Design review of a minibinder against a bacterial DUF7689 domain-containing protein

A tryptophan in a loop of the target, with two more close by in sequence, was the most distinctive residue of the site on this bacterial DUF7689 domain-containing protein. The starting design, a 77-residue minibinder, met the site with its first helix, its third helix and the loop that follows. All structures and binding outcomes here came from computational prediction, and none was measured.

Target sequence: MPARLESLFSNLKQANYKITSEESRWYNCTAFAAGETHRWWWPIGAYWPEQAPRHETIESFILAFRALGYAPCDDGALEVGYEKVAIYADESGVPTHMARQLPSGMWTSKCGSLQDIEHETSEALAGFGPSAYGVVVRFLKRSMQK

Starting binder sequence: SEIREIIRDFYEDQIEALREGEEAQKAVIRKFIRRMKEQGVSGEEIMRRLRRIFKSGFDYPLDEEDLEFIREELRKQ

Folding the sequences together gives this model.
């Protein structure tokens, strides 16, 4: 069952979530938030859009996702006609994770080399310390594509 | 810089090592530690960088078993 996920991300024990994939080492959280499952996205050592500098900063992530049509927005509330992503950061402000919003208002995340999950709230993966990603520091949105 | 290049090489190598298995991953970590030591980076700073890289870049916080492996490698030489 989900013992490995909950041992690494202990807040999931109290969260409403479900596992939606097999484990995979072919893509990471950032790639998954971008809608890809065939490569890693990261500013260093992996694919990164050319318009964004190769820095591990919130600004670089915003610029990278601008290439996909995303722009900053105030919150993660479901907005008709829009889809959203969330950027997590640690206590030092370094990006740690990204989640993508589903049409239902649920969120979906890739958890490292483990599984994709769907989770009701962004807080399911939030928290400081070794077993969580920090806090959501930015939401981005774009118009839904057909 | 030499350190920036070492870090970039580590990301590239470790992404491939994830697909190969645990022994490949350990070998990449050993290489990173060796190269950072050759640049004069302290063991404390090497551990700090590894914890950050794995938590942020790989979405995979190091557990106690991983940390003990790294501590042991840092003690060598």
């Amino acid at each position: 069952m989900p013992a490995r996920l909950e041992s690494l991300f202990s807040n999931l024990k109290q969260a409403n979530y479900k596992i939606t994939s097999e484990e995979s080492r072919w893509y990471n959280c950032t790639a998954f938030a971008a809608g890809e499952t065939h490569r890693w996205w990261w500013p260093i050592g992996a694919y990164w859009p050319e318009q964004a500098p190769r820095h591990e900063t919130i600004e670089s992530f915003i610029l990278a996702f601008r290439a996909l049509g995303y722009a900053p927005c105030d919150d993660g509330a479901l907005e008709v006609g829009y889809e959203k992503v969330a950027i997590y950061a640690d206590e030092s402000g370094v990006p740690t994770h990204m989640a993508r919003q589903l049409p239902s208002g649920m969120w979906t995340s890739k958890c490292g080399s483990l599984q994709d999950i769907e989770h009701e709230t962004s807080e399911a993966l939030a928290g400081f310390g070794p077993s969580a990603y920090g806090v959501v520091v930015r939401f981005l949105k774009r118009s839904m594509q057909k | 810089s030499e350190i920036r290049e070492i870090i970039r090489d580590f990301y590239e190598d470790q992404i491939e090592a994830l697909r190969e298995g645990e022994e490949a991953q350990k070998a990449v970590i050993r290489k990173f530690i060796r190269r950072m030591k050759e640049q004069g980076v302290s063991g404390e700073e090497i551990m700090r960088r590894l914890r950050r890289i794995f938590k942020s870049g790989f979405d995979y916080p190091l557990d106690e078993e991983d940390l003990e492996f790294i501590r042991e490698e840092l003690r060598k030489q």

Every substitution was in the binder. Each mutant was built on and compared with the reference, meaning the best design up to that point, initially the starting design.

The first mutant, I15H, changed an isoleucine in helix 1 that rested against the target's W40. Predicted binding came out much weaker than for the reference. The histidine still touched W40, and the binder's D59 gained a hydrogen bond to the backbone of target G112. A flat, polar ring was probably a poorer partner for the tryptophan than a branched hydrocarbon.

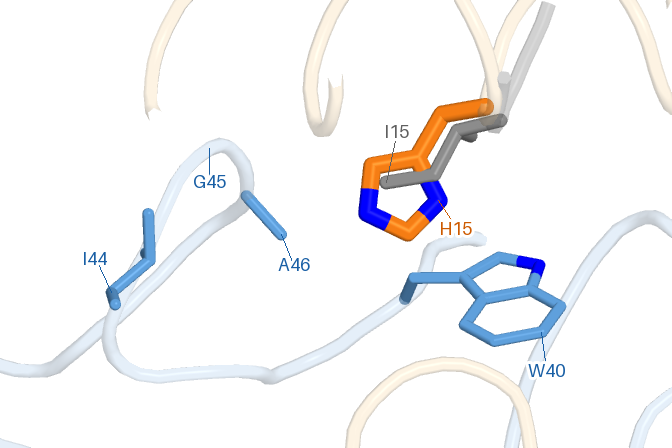
I15H near target W40, I44, G45 and A46, with the old side chain gray, the new one orange and the target's residues blue. Here and below, any dashes link polar atoms that lie close in one sampled model; the text follows the consensus of the predictions, so the two can differ.

I15D put an aspartate in place of the same isoleucine beside W40. The complex was likely far looser than with the reference. The model could not place this binder reliably, but burying a charge against an aromatic ring would be expected to cost a great deal.

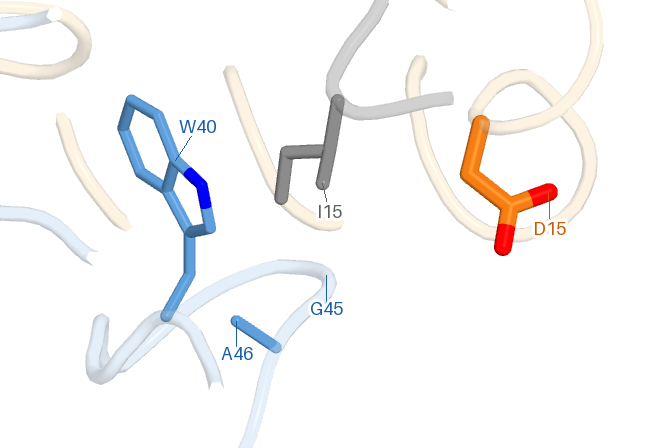
I15D laid onto the reference pose, with target W40, G45 and A46.

R19T replaced a helix 1 arginine that lay against target W26 and hydrogen bonded to the backbone of target R25. The prediction was a probable impairment. Threonine touched both residues but made no hydrogen bond, perhaps because it was too short to reach the backbone.

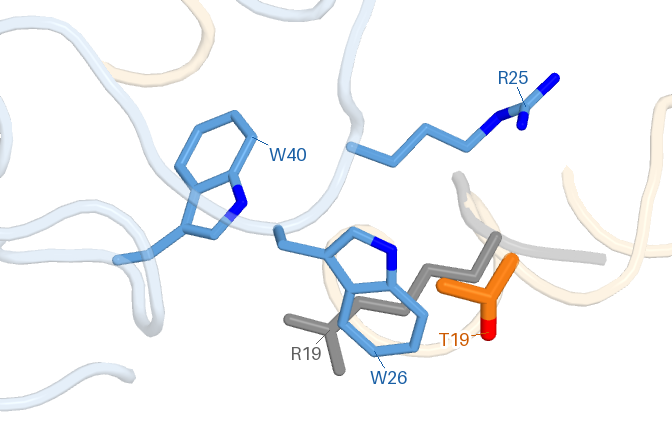
R19T with target R25, W26 and W40.

Y11L removed a helix 1 tyrosine that sat against the target's W42 and I44 and hydrogen bonded to its E56. With leucine there, computed binding was much weaker than for the reference. No dependable pose emerged. Leucine kept the hydrophobic character but had no polar group, which may have mattered here.

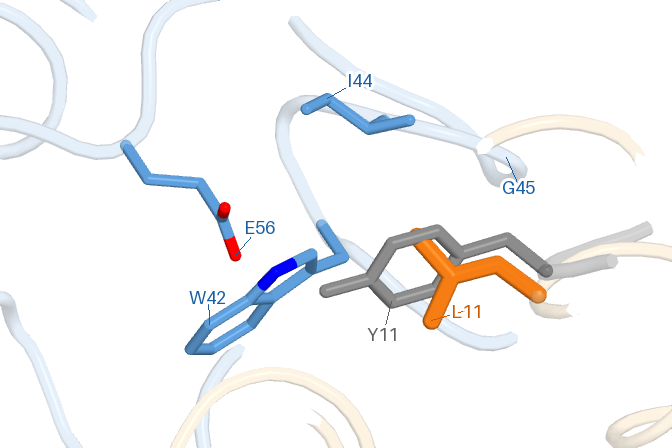
Y11L with target W42, I44, G45 and E56.

Y11L+G57W combined that substitution with one at a helix 3 glycine that only grazed target N28, W40 and W42. This complex was likely much looser than the reference complex. Its pose was also uncertain. Since Y11L alone had fared badly, the result showed only that the tryptophan did not rescue it.

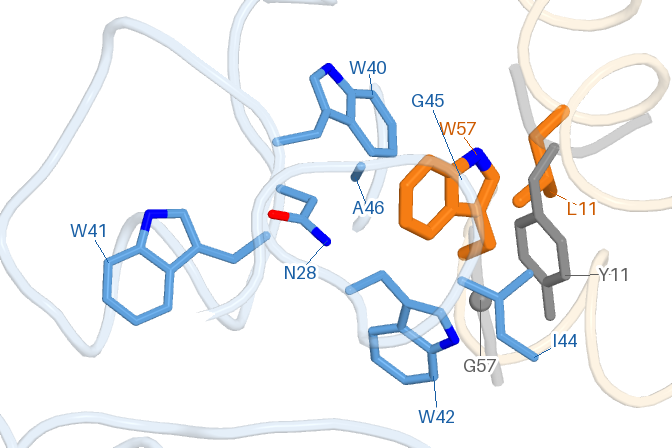
Y11L+G57W with target N28, W40, W42 and I44 among the residues drawn.

R19G stripped away the side chain that reached target W26 and the R25 backbone. The model indicated a probable impairment. Glycine merely brushed R25, although binder D59 again picked up a bond to target G112. As with threonine, lost reach was a plausible cause, and glycine also tends to destabilize helices.

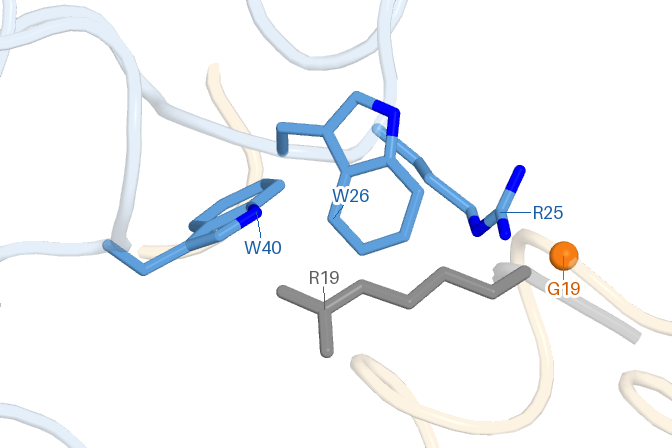
R19G with target R25, W26 and W40.

F58L exchanged a helix 3 phenylalanine that leaned on target W40. Predicted binding came out stronger, and this mutant became the reference. Leucine made only light contact with W40. Binder D59 gained hydrogen bonds to the target's G112 backbone and Y133 while leaving C29, binder K55 lost its bond to target A132, and binder P61 moved off target F9. The smaller side chain may have let this stretch settle differently, though the G112 bond had also appeared in poorer mutants and could not explain the gain alone.

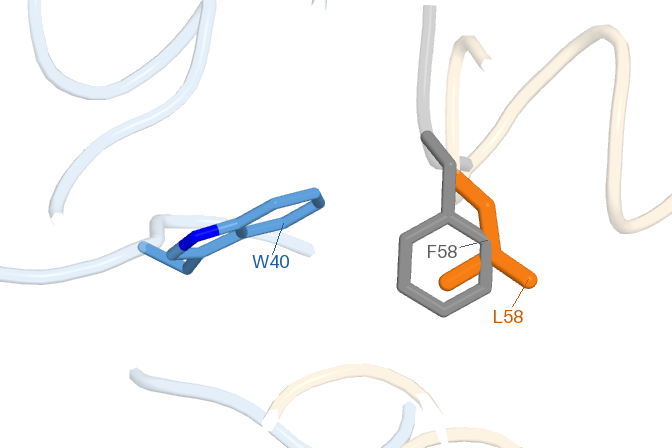
F58L with target W40.

Y11L+D59E changed the tyrosine next to target W42, I44 and E56, together with the loop aspartate that touched and hydrogen bonded to target G112 and Y133. The complex was likely looser than with the reference. Leucine retained only I44, while glutamate kept G112, reached C29 and lost Y133. The earlier Y11L result made the leucine a suspect, but the two effects were not separated.

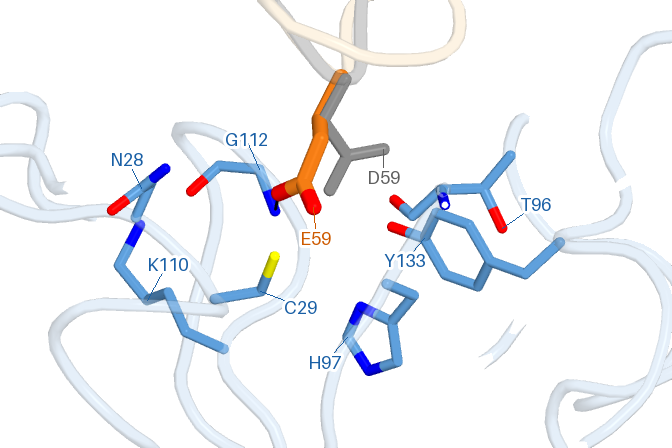
Y11L+D59E, showing position 59 with target C29, K110, G112 and Y133 among the residues drawn.

D59M changed only that aspartate, the partner of target G112 and Y133. The prediction was a probable wash, and the reference stayed. Methionine just skimmed target W40, G112 and Y133. Binder G57 gained a backbone hydrogen bond with target T96, L58 settled against target W40, and Y60 bonded to target R4, while R19 lost its bond to target R25. Either the aspartate's bonds were worth little or the new contacts made up for them.

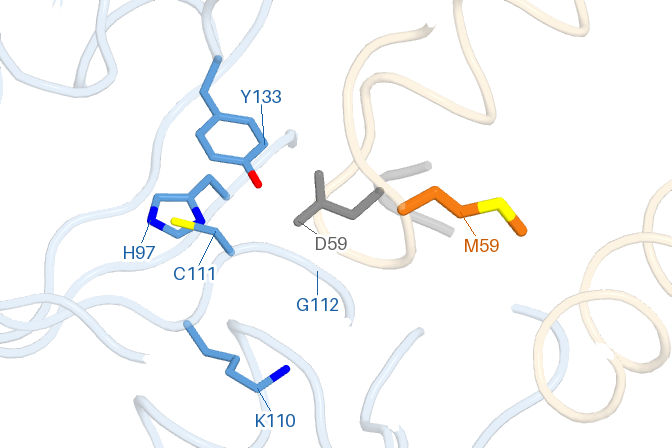
D59M with target K110, C111, G112 and Y133.

P61Y replaced a proline in the same loop, which by then lay against L8 in a target helix. Modelled binding was stronger, so the mutant, carrying F58L as well, became the reference. Tyrosine touched the same leucine, and the contacts alone did not explain the gain. A broader side chain or a less constrained backbone may have helped.

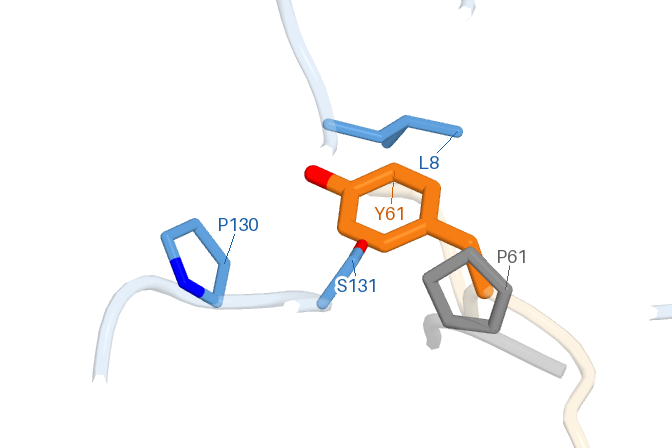
P61Y with target L8, P130 and S131.

R52V removed a helix 3 arginine that formed a salt bridge with target D90 and lay along target V94. The complex was likely no different in strength from the reference, which was kept. Valine had no lasting contact with the target. The salt bridge therefore seemed dispensable, as such pairs often are when water competes for both charges.

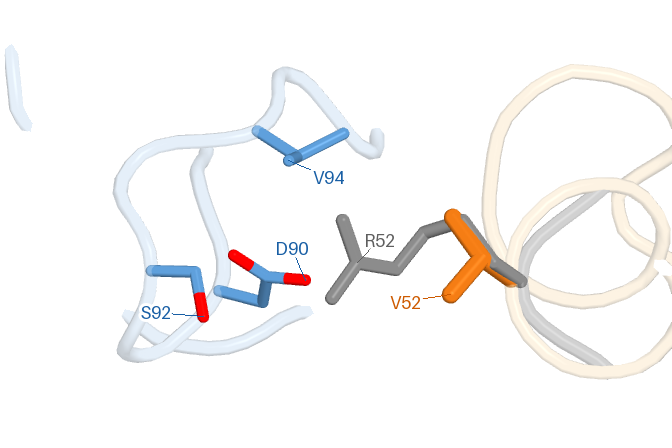
R52V with target D90, S92 and V94.

I15Q placed a neutral amide where the isoleucine met target W40. The computed result was a probable impairment. Glutamine held no consistent contact with the target, and the binder shifted its pose. Together with histidine and aspartate, this suggested that polar groups were poorly accommodated here, charged or not.

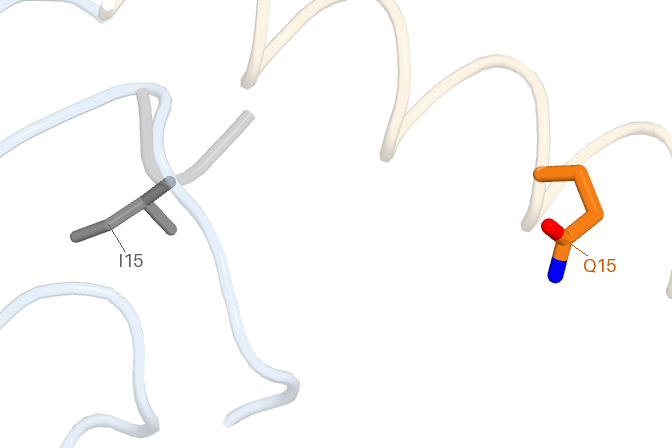
I15Q with the old binder laid onto the new pose, where no target residue was close enough to draw.

K55L replaced a helix 3 lysine that hydrogen bonded to the backbone of target G129. Predicted binding was much weaker than for the reference. Leucine lay against target S131 and Y133, binder S56 gained contact with target W42, and binder D59 traded its packing against target Y133 for contact and a hydrogen bond with C29. This target loop probably needed a donor for its backbone carbonyls, which hydrophobic contact could not replace.

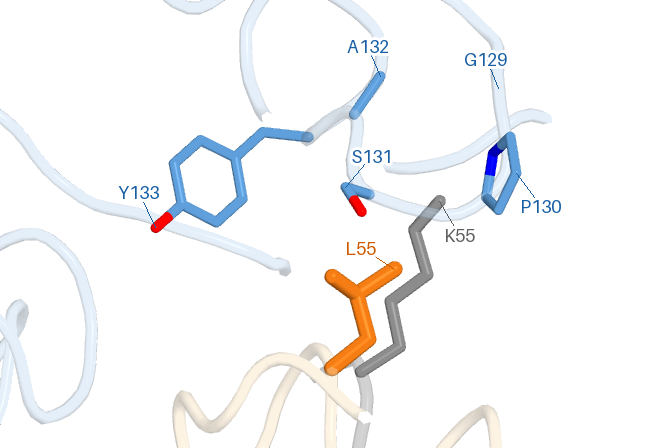
K55L with target G129, P130, S131, A132 and Y133.

R52H substituted the arginine that paired with target D90 and touched V94. The complex was likely looser than with the reference. Histidine kept V94 and hydrogen bonded to target E56. Because valine had given up the salt bridge at no apparent cost, that loss was an unlikely cause, and the contacts offered no clear alternative.

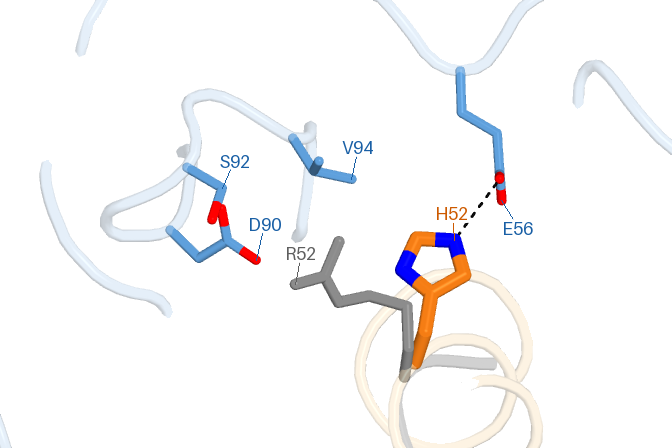
R52H with target E56, D90, S92 and V94.

I15W put a large aromatic side chain in place of the isoleucine against target W40. The prediction was a probable impairment, and a large one. The new tryptophan touched the target's W40, W42 and A46 and hydrogen bonded to the G45 backbone, while binder S56 gained contact with W42. Despite these additions, the ring was probably too bulky for a spot that seemed to select for shape as well as hydrophobicity.

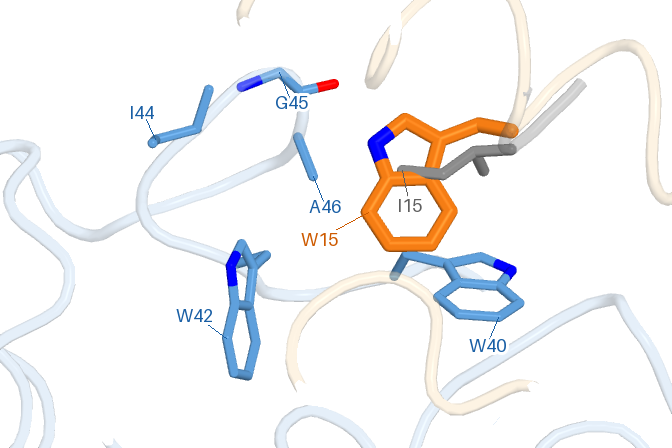
I15W with target W40, W42, I44, G45 and A46.

R52Y+Y61H changed both the arginine beside target D90 and V94 and the tyrosine against target L8. Predicted binding came out stronger, and this mutant became the reference. Y52 lay against the target's E56 and V94 and hydrogen bonded to the P95 backbone. H61 kept L8 and added contact and a backbone-to-backbone hydrogen bond with target G112, which binder D59 released along with a bond to target Y133. Binder Y11 gained a bond to target W42, and binder K55 settled against target S131 and Y133. A closer fit at either position was plausible, but neither substitution was tried alone, so the credit belonged to the pair.

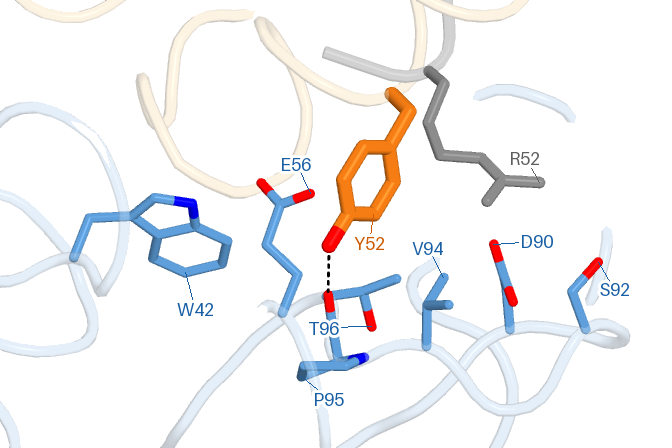
R52Y+Y61H, showing position 52 with target E56, D90, V94 and P95 among the residues drawn.

Y11N replaced the tyrosine that now touched target W42 and I44 and hydrogen bonded to W42 and E56. The complex was likely about as tight as the reference, and the substitution was not carried forward. Asparagine bonded to the backbone of target I44. Binder R49 formed a salt bridge with target E56, Y52 reached target W42 and L18 met target R25, while H61 lost some contact with target G112. A polar side chain may have served where leucine had not, although neighbors covering W42 and E56 in this newer background could also have explained the tolerance.

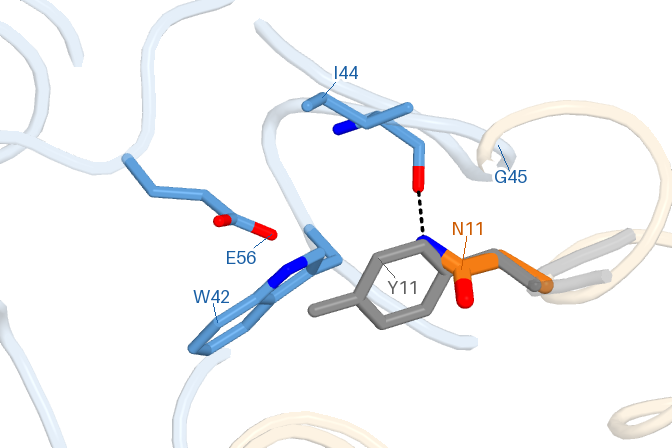
Y11N with target W42, I44, G45 and E56.

The best design overall differed from the start by R52Y+F58L+P61H. It was predicted to bind far better than the starting design, and its interface was modelled with confidence.

Final binder sequence: SEIREIIRDFYEDQIEALREGEEAQKAVIRKFIRRMKEQGVSGEEIMRRLRYIFKSGLDYHLDEEDLEFIREELRKQ

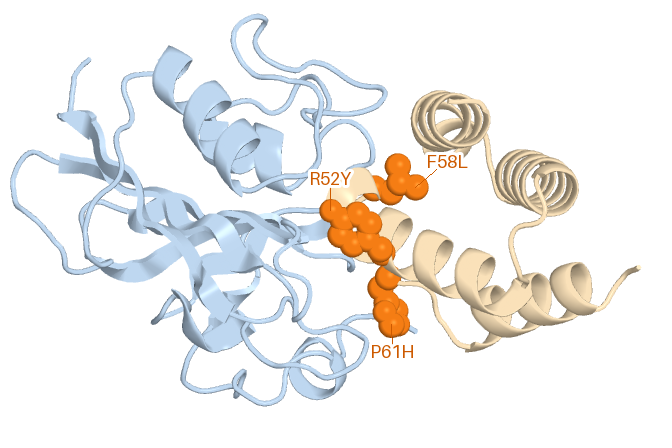
The final complex, with the target pale blue, the binder pale orange and the side chains that differ from the start as orange spheres.

The predictions favored compact hydrophobic side chains against the target's W40: isoleucine at binder position 15, and leucine over phenylalanine at 58. They also favored long hydrogen bond donors facing the target's loop backbones, with binder K55 reaching the stretch from G129 to A132 and binder R19 reaching R25. At position 11, near target W42 and I44, they favored a side chain able to hydrogen bond, either tyrosine or, in the final background, asparagine. Tyrosine at 52, by target V94 and P95, was favored together with histidine at 61, by target L8 and G112. The aspartate at 59 and the salt bridge to target D90 appeared replaceable. The choices to avoid, on these predictions, were polar or bulky residues at 15, short ones at 19, leucine at 11 or 55, and histidine at 52.